# Mutations in a minibinder directed at the phosphatase KdsC

The target is 3-deoxy-D-manno-octulosonate 8-phosphate phosphatase KdsC from a Cloacimonadota bacterium, possibly one domain of the full protein.

Target sequence: MRYMKYKFFLFDIDGVFTDGGLYYTNTSDVIRKFNVQDGLGIRLLMQTEIKPVIVTGKKSEAVARRMDTLGIELVYQNVRNKLAKIQEISRQFSVSLDEMIFMGDDWNDFPVLKKVGCALTVPASPKEIQKTCHYVTVKSGGNGAVREAIEWVLRKENLYASAVQKFLKHLKNHV

Starting binder, 63 residues: RLTLVISDDDDSPAAKLFKLRRFFARLMSKNGGRFSPKSSDDKLLYRFLFRMMKKLEKEIKRQ

A model of the two together, with the target as the first chain:
């Protein structure tokens, strides 16, 4: 018996979509670098019923802007307690933690990674966190880790081929 | 813009409601101006939006 197991794929930003690098300026702005390969990963994910969601501890217009260009509809910023936020999202959308995938990289993510149905991390994360995760990417944060993680999930759930096919159909239709 | 940005900093209930109403209008436009969602993903969003806007409307009325 097969049904769609996961409804939300939640991502941290710093150290996951980025390499963790922050450029401080003489203003309040902090510059982040995003990787184009992760963008394709998100577009493949969006061909499925699994909804991408951003949960990040910082407030950043650059993040909001990048997520908008990717078509990600739900972005939670300035989150101090990620587990409490995930539990709030769970109630608001009636989505259990077992139906959530979370990709994170550090100790502030650890309580969430222990509770979600699928926990993903990157090579730079602490070894103790890696041991609690279902998958550790080969690629580092900001260097394709998000795309790798998405593709791993889609293959594990037998969704990869159909996601690619739907993506290619949209290209032919000039979407 | 079809991204709803929710921050734990100090948006007032009225500011939150304004953001939700704008996002709802954009989602309706995507669905041809209908309240009926076209996908299960949009169905989840409609349910969330109806619940949260109603909650905020009640909260503002009590003030």
């Amino acid at each position: 018996m097969r049904y769609m197991k996961y409804k939300f794929f939640l991502f941290d930003i710093d150290g996951v979509f980025t390499d963790g690098g922050l450029y401080y300026t003489n203003t309040s702005d902090v510059i982040r670098k995003f990787n184009v390969q992760d963008g394709l990963g998100i577009r493949l994910l969006m061909q499925t019923e699994i909804k991408p969601v951003i949960v990040t501890g910082k407030k950043s217009e650059a993040v909001a802007r990048r997520m908008d260009t990717l078509g990600i509809e739900l972005v939670y910023q300035n989150v101090r307690n990620k587990l409490a936020k995930i539990q709030e999202i769970s109630r608001q959308f009636s989505v259990s933690l077992d139906e959530m995938i979370f990709m994170g990289d550090d100790w502030n993510d650890f309580p969430v990674l222990k509770k979600v149905g699928c926990a993903l991390t990157v090579p730079a994360s602490p070894k103790e966190i890696q041991k609690t995760c279902h998958y550790v990417t080969v690629k580092s944060g900001g260097n394709g880790a998000v795309r790798e993680a998405i593709e791993w999930v889609l293959r594990k759930e037998n969704l990869y081929a159909s996601a690619v096919q739907k993506f290619l159909k949209h290209l032919k239709n000039h979407v | 813009r079809l991204t709803l940005v929710i921050s734990d900093d100090d948006d007032s209930p009225a500011a939150k409601l304004f953001k939700l109403r704008r996002f709802f209008a954009r989602l309706m436009s995507k669905n041809g101006g209908r309240f009926s969602p076209k996908s299960s993903d949009d169905k989840l969003l409609y349910r969330f939006l109806f619940r949260m806007m109603k909650k905020l409307e009640k909260e503002i009325k009590r003030q």

The site comprises the target's L74–Q77 strand, the loops on either side and neighboring helices, with a mixture of charged and hydrophobic residues. Binding was never measured: every structure and outcome here is a computational prediction.

Each trial makes a mutation in the incumbent, the best design so far, and is judged against it. Mutated positions always belong to the binder. The first incumbent is the starting design, which the model cannot place reliably on the target.

## Trial 1: L4V

L4V shortens a leucine in the binder's first strand, whose contacts cannot yet be assigned. The predicted binding outlook is negative. The variant's placement is also uncertain, so contacts offer no explanation, and L4 stays.

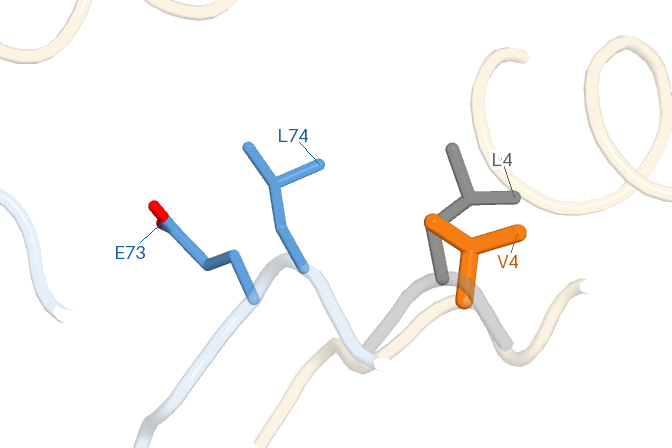
L4V beside target E73 and L74, with the old side chain in gray, the new one in orange and target residues in blue. Only one of the repeated predictions is pictured each time, with dashes for its possible hydrogen bonds; the text counts only contacts that most of the models share.

## Trial 2: V5P

V5P changes the next strand residue, also without known partners. The predicted outcome is a loss of affinity, and V5 stays. No reliable pose emerges, but proline lacks an amide hydrogen and may distort the strand.

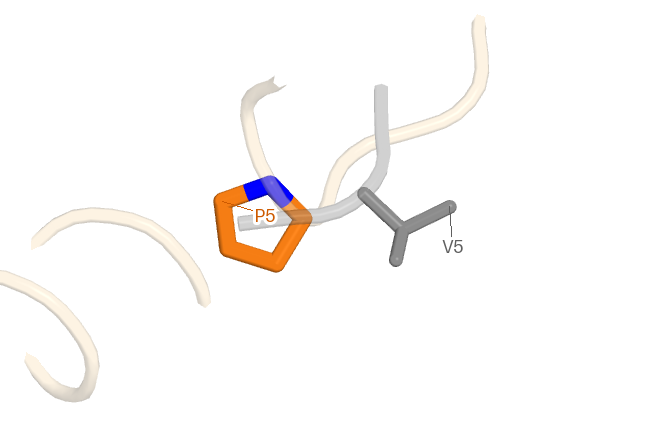
V5P, with the old binder laid onto the new pose and no target residue near enough to draw.

## Trial 3: F48S

F48S exchanges an aromatic ring in the binder's second helix, with no established contacts, for a small polar group. When introduced, it has little effect on modelled binding. The docking remains too uncertain to interpret, and F48 stays.

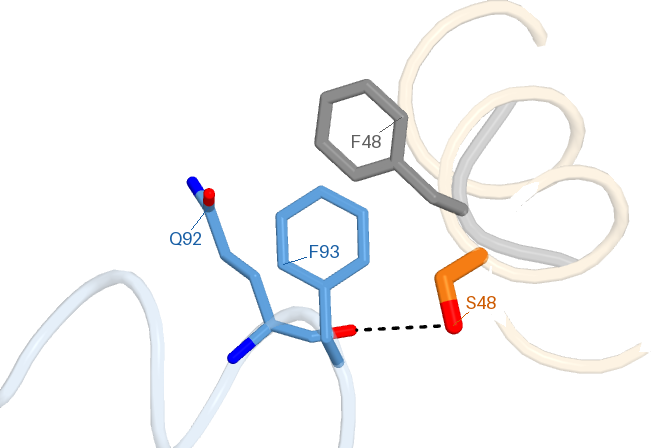
F48S with target Q92 and F93.

## Trial 4: R51F

R51F replaces a charged residue on the same helix, its partners unknown, with an aromatic one. Against the target, the variant is predicted to perform worse than the incumbent. There are no trustworthy contacts to say why, and the binder keeps R51.

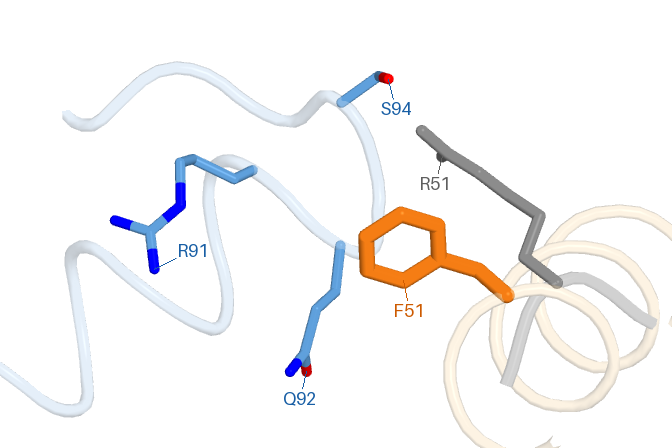
R51F with target R91, Q92 and S94.

## Trial 5: L2P

L2P alters the binder's N-terminal loop, where the leucine has no assignable contacts. The predicted binding outlook is positive, and the variant becomes the incumbent.

The complex now has an interpretable pose, in which P2 only grazes target I72 and E73. So little contact suggests an indirect benefit, perhaps from proline restricting the backbone just ahead of the strand.

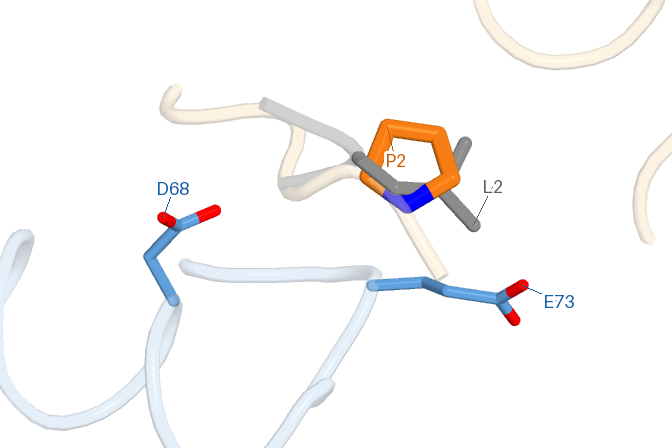
L2P with target D68 and E73.

## Trial 6: D10E

D10E lengthens a loop aspartate that packs against target K59 and forms a salt bridge with it. Affinity is predicted to fall, so D10 stays. Glutamate retains both interactions, and an unfavorable approach of binder D42 to target E73 even disappears. The contacts do not explain the loss.

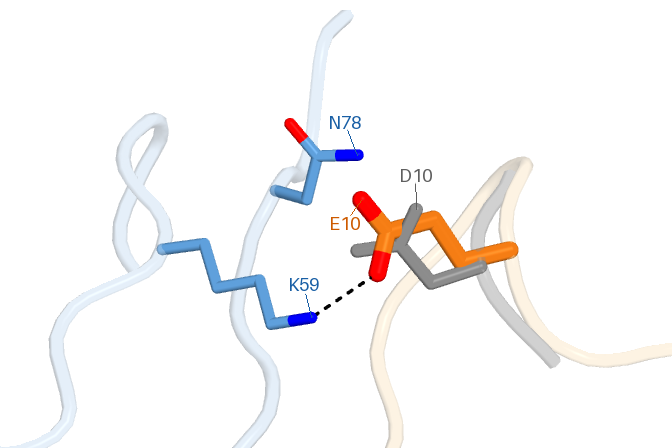
D10E with target K59 and N78.

## Trial 7: D41G

D41G removes a side chain in the second helix that packs and forms a salt bridge with target K51. The mutation improves predicted binding and joins L2P in the incumbent.

G41 makes only faint contact with target E49 and K51. Removing a carboxylate near target E49 may relieve repulsion, or glycine may let the helix sit more comfortably. Either gain would have to outweigh the lost salt bridge.

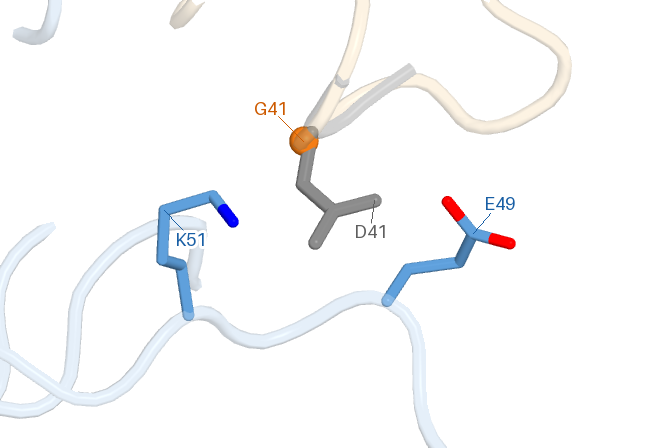
D41G with target E49 and K51.

## Trial 8: R1S

R1S replaces the terminal arginine, which packs on target G71 and E73, forms a salt bridge with E73 and lies near the like charge of target K51. The variant is predicted to perform on par with the incumbent, and R1 stays.

Serine keeps the packing and hydrogen bonds to E73, while binder L44 loses touch with target V95. Giving up both an attraction and a repulsion may leave little net change.

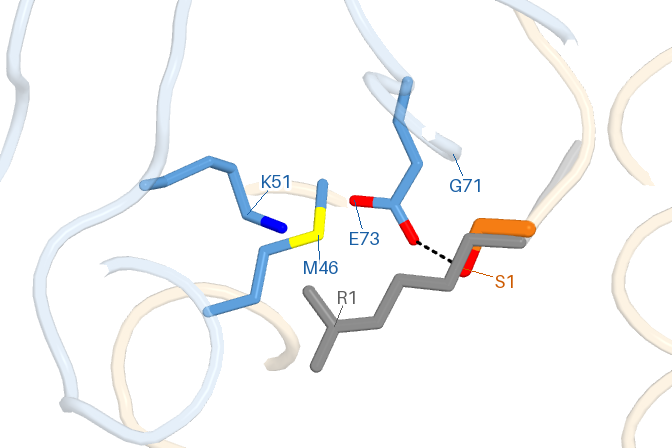
R1S with target M46, K51, G71 and E73.

## Trial 9: L45I

L45I moves the branch point of a second-helix side chain resting on target E73 and L74. The predicted binding outlook is neutral, and L45 stays. Isoleucine keeps both contacts and adds target K51, suggesting that this surface accepts more than one hydrophobic shape.

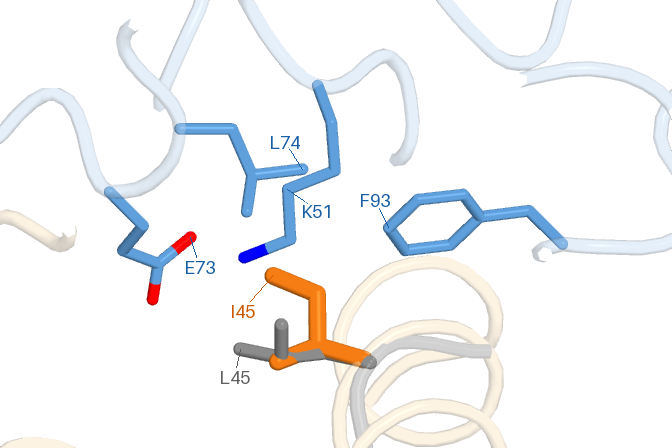
L45I with target K51, E73, L74 and F93.

## Trial 10: V5M

V5M lengthens the strand valine, which now packs on target Q77. The predicted outcome is weaker binding, and V5 stays.

Methionine also reaches target A64 and V75, and binder L44 gains target F8. However, binder T3 loses its hydrogen bond to target D68, and binder D8 loses backbone hydrogen bonds to target Q77 and N78. A long, unbranched side chain may hold the strand in place less well than valine.

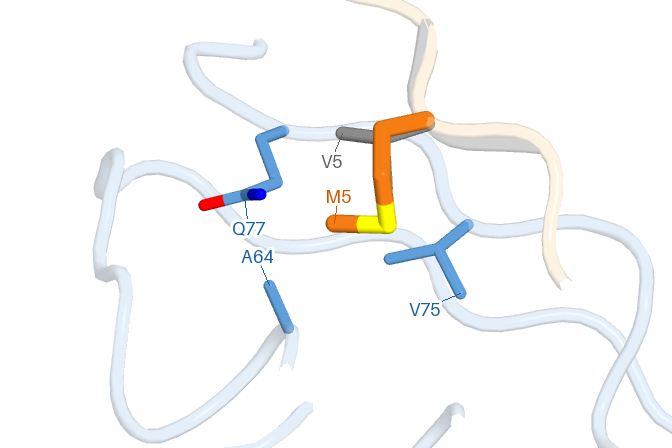
V5M with target A64, V75 and Q77.

## Trial 11: R1K

R1K keeps the positive charge of the arginine that bridges to target E73 and packs there and on G71. The change is computed to leave binding about the same, and R1 stays. Lysine retains the packing and the proximity to target K51 but lacks the salt bridge. As with serine, that bridge appears dispensable.

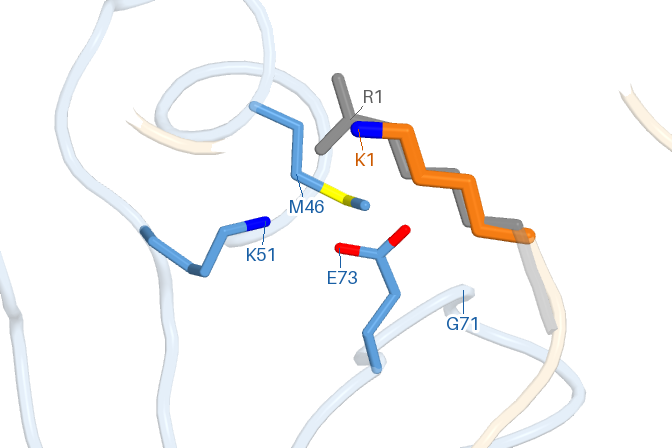
R1K with target M46, K51, G71 and E73.

## Trial 12: L45M

L45M puts a flexible chain in place of the leucine lying on target E73 and L74. The variant is expected to bind about as well as the incumbent, so L45 stays. Methionine keeps L74 and trades E73 for target K51, while binder L44 picks up target F8. Hydrophobic cover of L74, common to all three residues, may be sufficient.

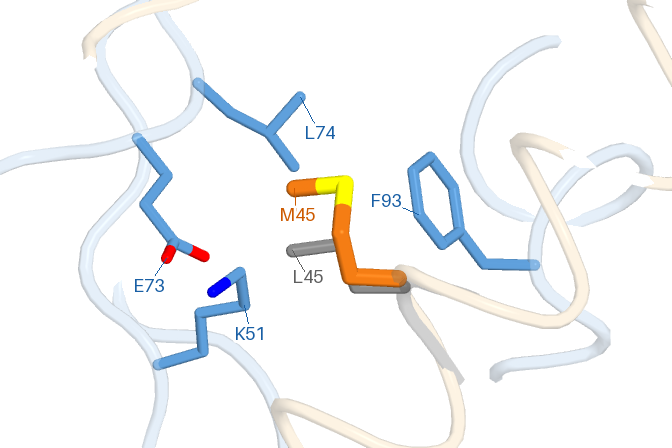
L45M with target K51, E73, L74 and F93.

## Trial 13: P2I

P2I replaces the proline that brushes target I72 and E73. The predicted binding outlook is negative, and P2 stays.

I2 packs on target G71, and both it and binder T3 make backbone hydrogen bonds to target D68. Binder R1 leaves target G71 and E73 for D68 and a salt bridge with E61. This rearrangement supports the inference that proline holds the terminus in a useful shape that neither leucine nor isoleucine enforces.

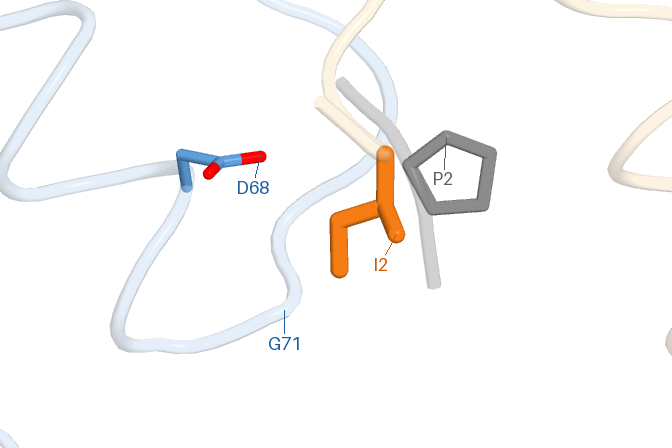
P2I with target D68 and G71.

## Trial 14: L4I

L4I changes a strand residue whose backbone pairs with that of target E73 and V75. A loss of affinity is predicted, and L4 stays.

The pairing survives, and binder T3, V5 and L44 gain contacts with target D68, V75 and F8, respectively. Binder D8, though, loses its backbone bonds to target Q77 and N78. Isoleucine and valine both branch at the beta carbon and both fare worse, so bulk near the backbone may fit poorly here.

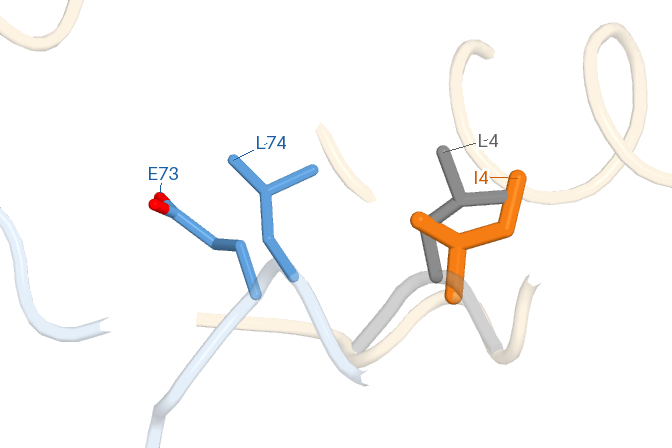
L4I with target E73 and L74.

## Trial 15: T3G

T3G removes a loop threonine that hydrogen bonds to target D68 and the I72 backbone, and packs on D68 and V75. The mutation severely impairs predicted binding, and T3 stays. The binder no longer has a dependable placement. Lost hydrogen bonds, lost packing and added flexibility could all contribute.

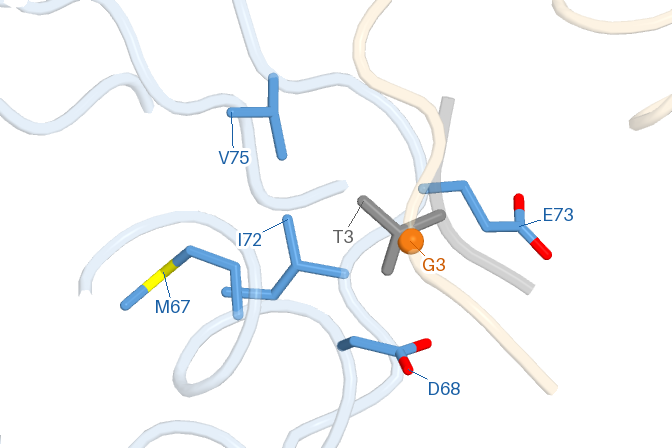
T3G with target M67, D68, I72, E73 and V75.

## Trial 16: T3V

T3V keeps threonine's shape but substitutes a methyl for the hydroxyl that bonds to target D68 and I72. The variant is predicted to perform far worse than the incumbent, so T3 stays. The pose again becomes unreliable. Since similar bulk cannot substitute, the hydroxyl is probably what anchors this segment.

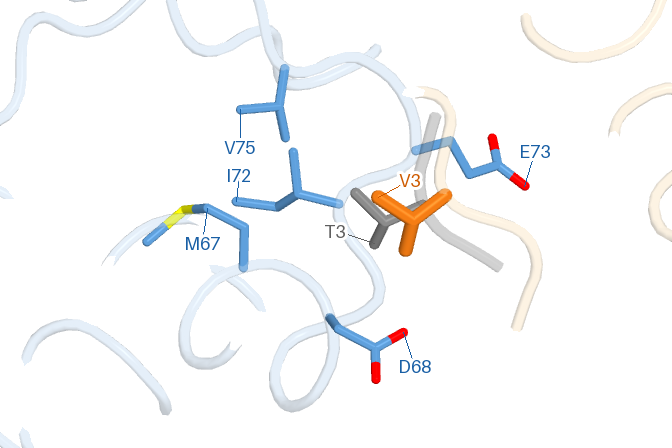
T3V with target M67, D68, I72, E73 and V75.

## Trial 17: S40H

S40H enlarges a second-helix serine that hydrogen bonds to target E49 through both side chain and backbone. The predicted binding outlook is neutral, and S40 stays.

Histidine keeps only the backbone bond and packs on target K7, which may compensate. Binder L44 leaves target V95, and binder D8 loses its backbone bonds to target Q77 and N78. Losing those D8 bonds therefore probably cannot alone explain the V5M and L4I results.

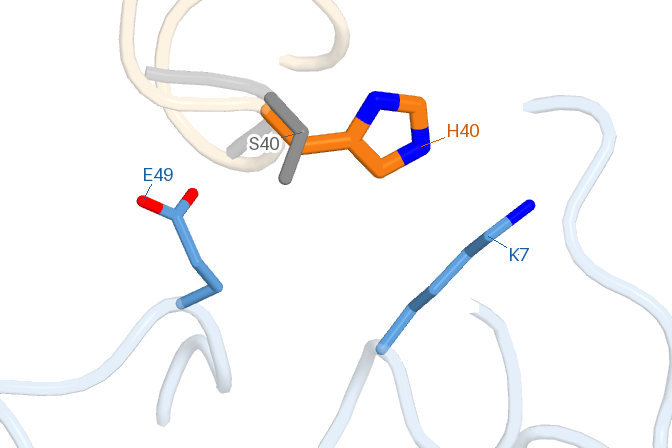
S40H with target K7 and E49.

## Trial 18: V5I

V5I adds a carbon to the valine packed on target Q77. No appreciable change in affinity is predicted, and V5 stays. Like methionine, isoleucine extends to target A64 and V75, but it leaves the neighboring hydrogen bonds intact. Beta branching, absent from methionine and proline, seems to matter more here than added contact.

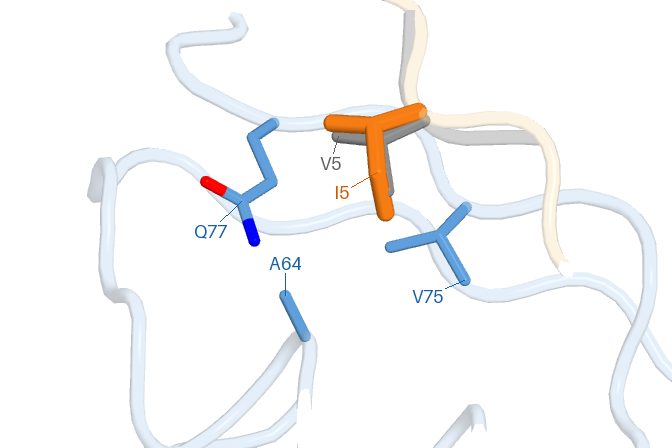
V5I with target A64, V75 and Q77.

## Trial 19: F48G

F48G removes the second-helix ring that now packs on target Q92 and F93. The mutation greatly improves predicted binding and is carried forward.

The G48 backbone hydrogen bonds to target Q92. Binder L4 and V5 gain packing on target L74 and V75, respectively, and binder D9 forms a salt bridge with target R80, while binder T3 loses its V75 contact. The ring may have held the helix away from the target. Serine brought no gain here, so either only glycine fits closely enough or the earlier, poorly placed binder could not benefit.

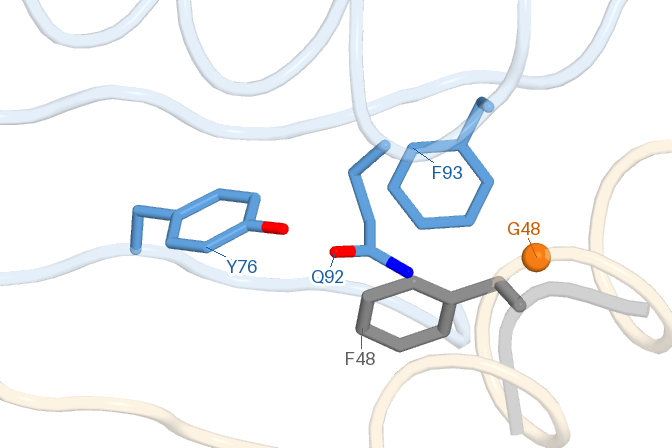
F48G with target Y76, Q92 and F93.

## The final design

The best design carries L2P, D41G and F48G. It is predicted to bind far better than the start, with a confidently modelled interface.

Final sequence: RPTLVISDDDDSPAAKLFKLRRFFARLMSKNGGRFSPKSSGDKLLYRGLFRMMKKLEKEIKRQ

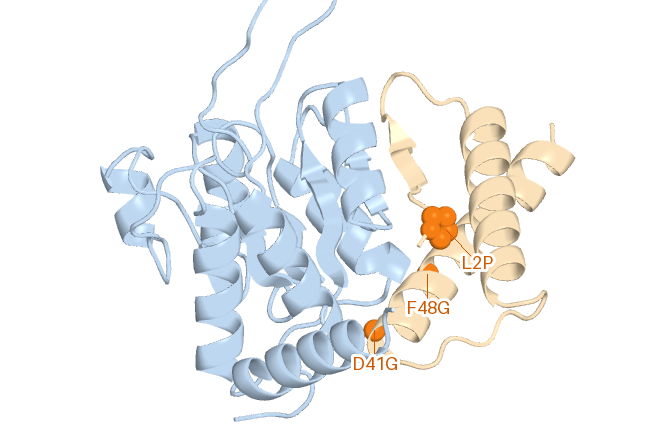
The final complex, with the target in pale blue, the binder in pale orange and side chains that differ from the start as orange spheres.

## What the predictions favor against KdsC

The predictions favor a binder that pairs with the target's strand: the backbones of binder L4, I6 and D8 bond along target E73, V75 and Q77. Leading into it, proline is preferred at binder position 2, and threonine at position 3 offers a hydroxyl to target D68 and the I72 backbone. Position 4 favors leucine, and position 5 valine or isoleucine. Binder D8, D9 and D10 meet target K85, R80 and K59, although only D10 was varied, with aspartate preferred over glutamate.

The binder's second helix supplies the other main surface. Binder L44, L45 and L49 cover a hydrophobic patch that includes target F8, L74, F93 and V95, with leucine, isoleucine or methionine acceptable at position 45. Glycine is favored at binder positions 41 and 48, where the backbone bonds to target E49 and Q92. Binder R51 also reaches the Q92 backbone. Positions 1 and 40 tolerate the polar replacements tried.

The predictions disfavor, above all, losing the hydroxyl at binder position 3 or retaining phenylalanine at 48. They also argue against leucine or isoleucine at 2, beta branching at 4, proline or methionine at 5, aspartate at 41 and, in the starting background, phenylalanine at 51. On this surface, a close backbone fit appears to count for more than extra side-chain contact.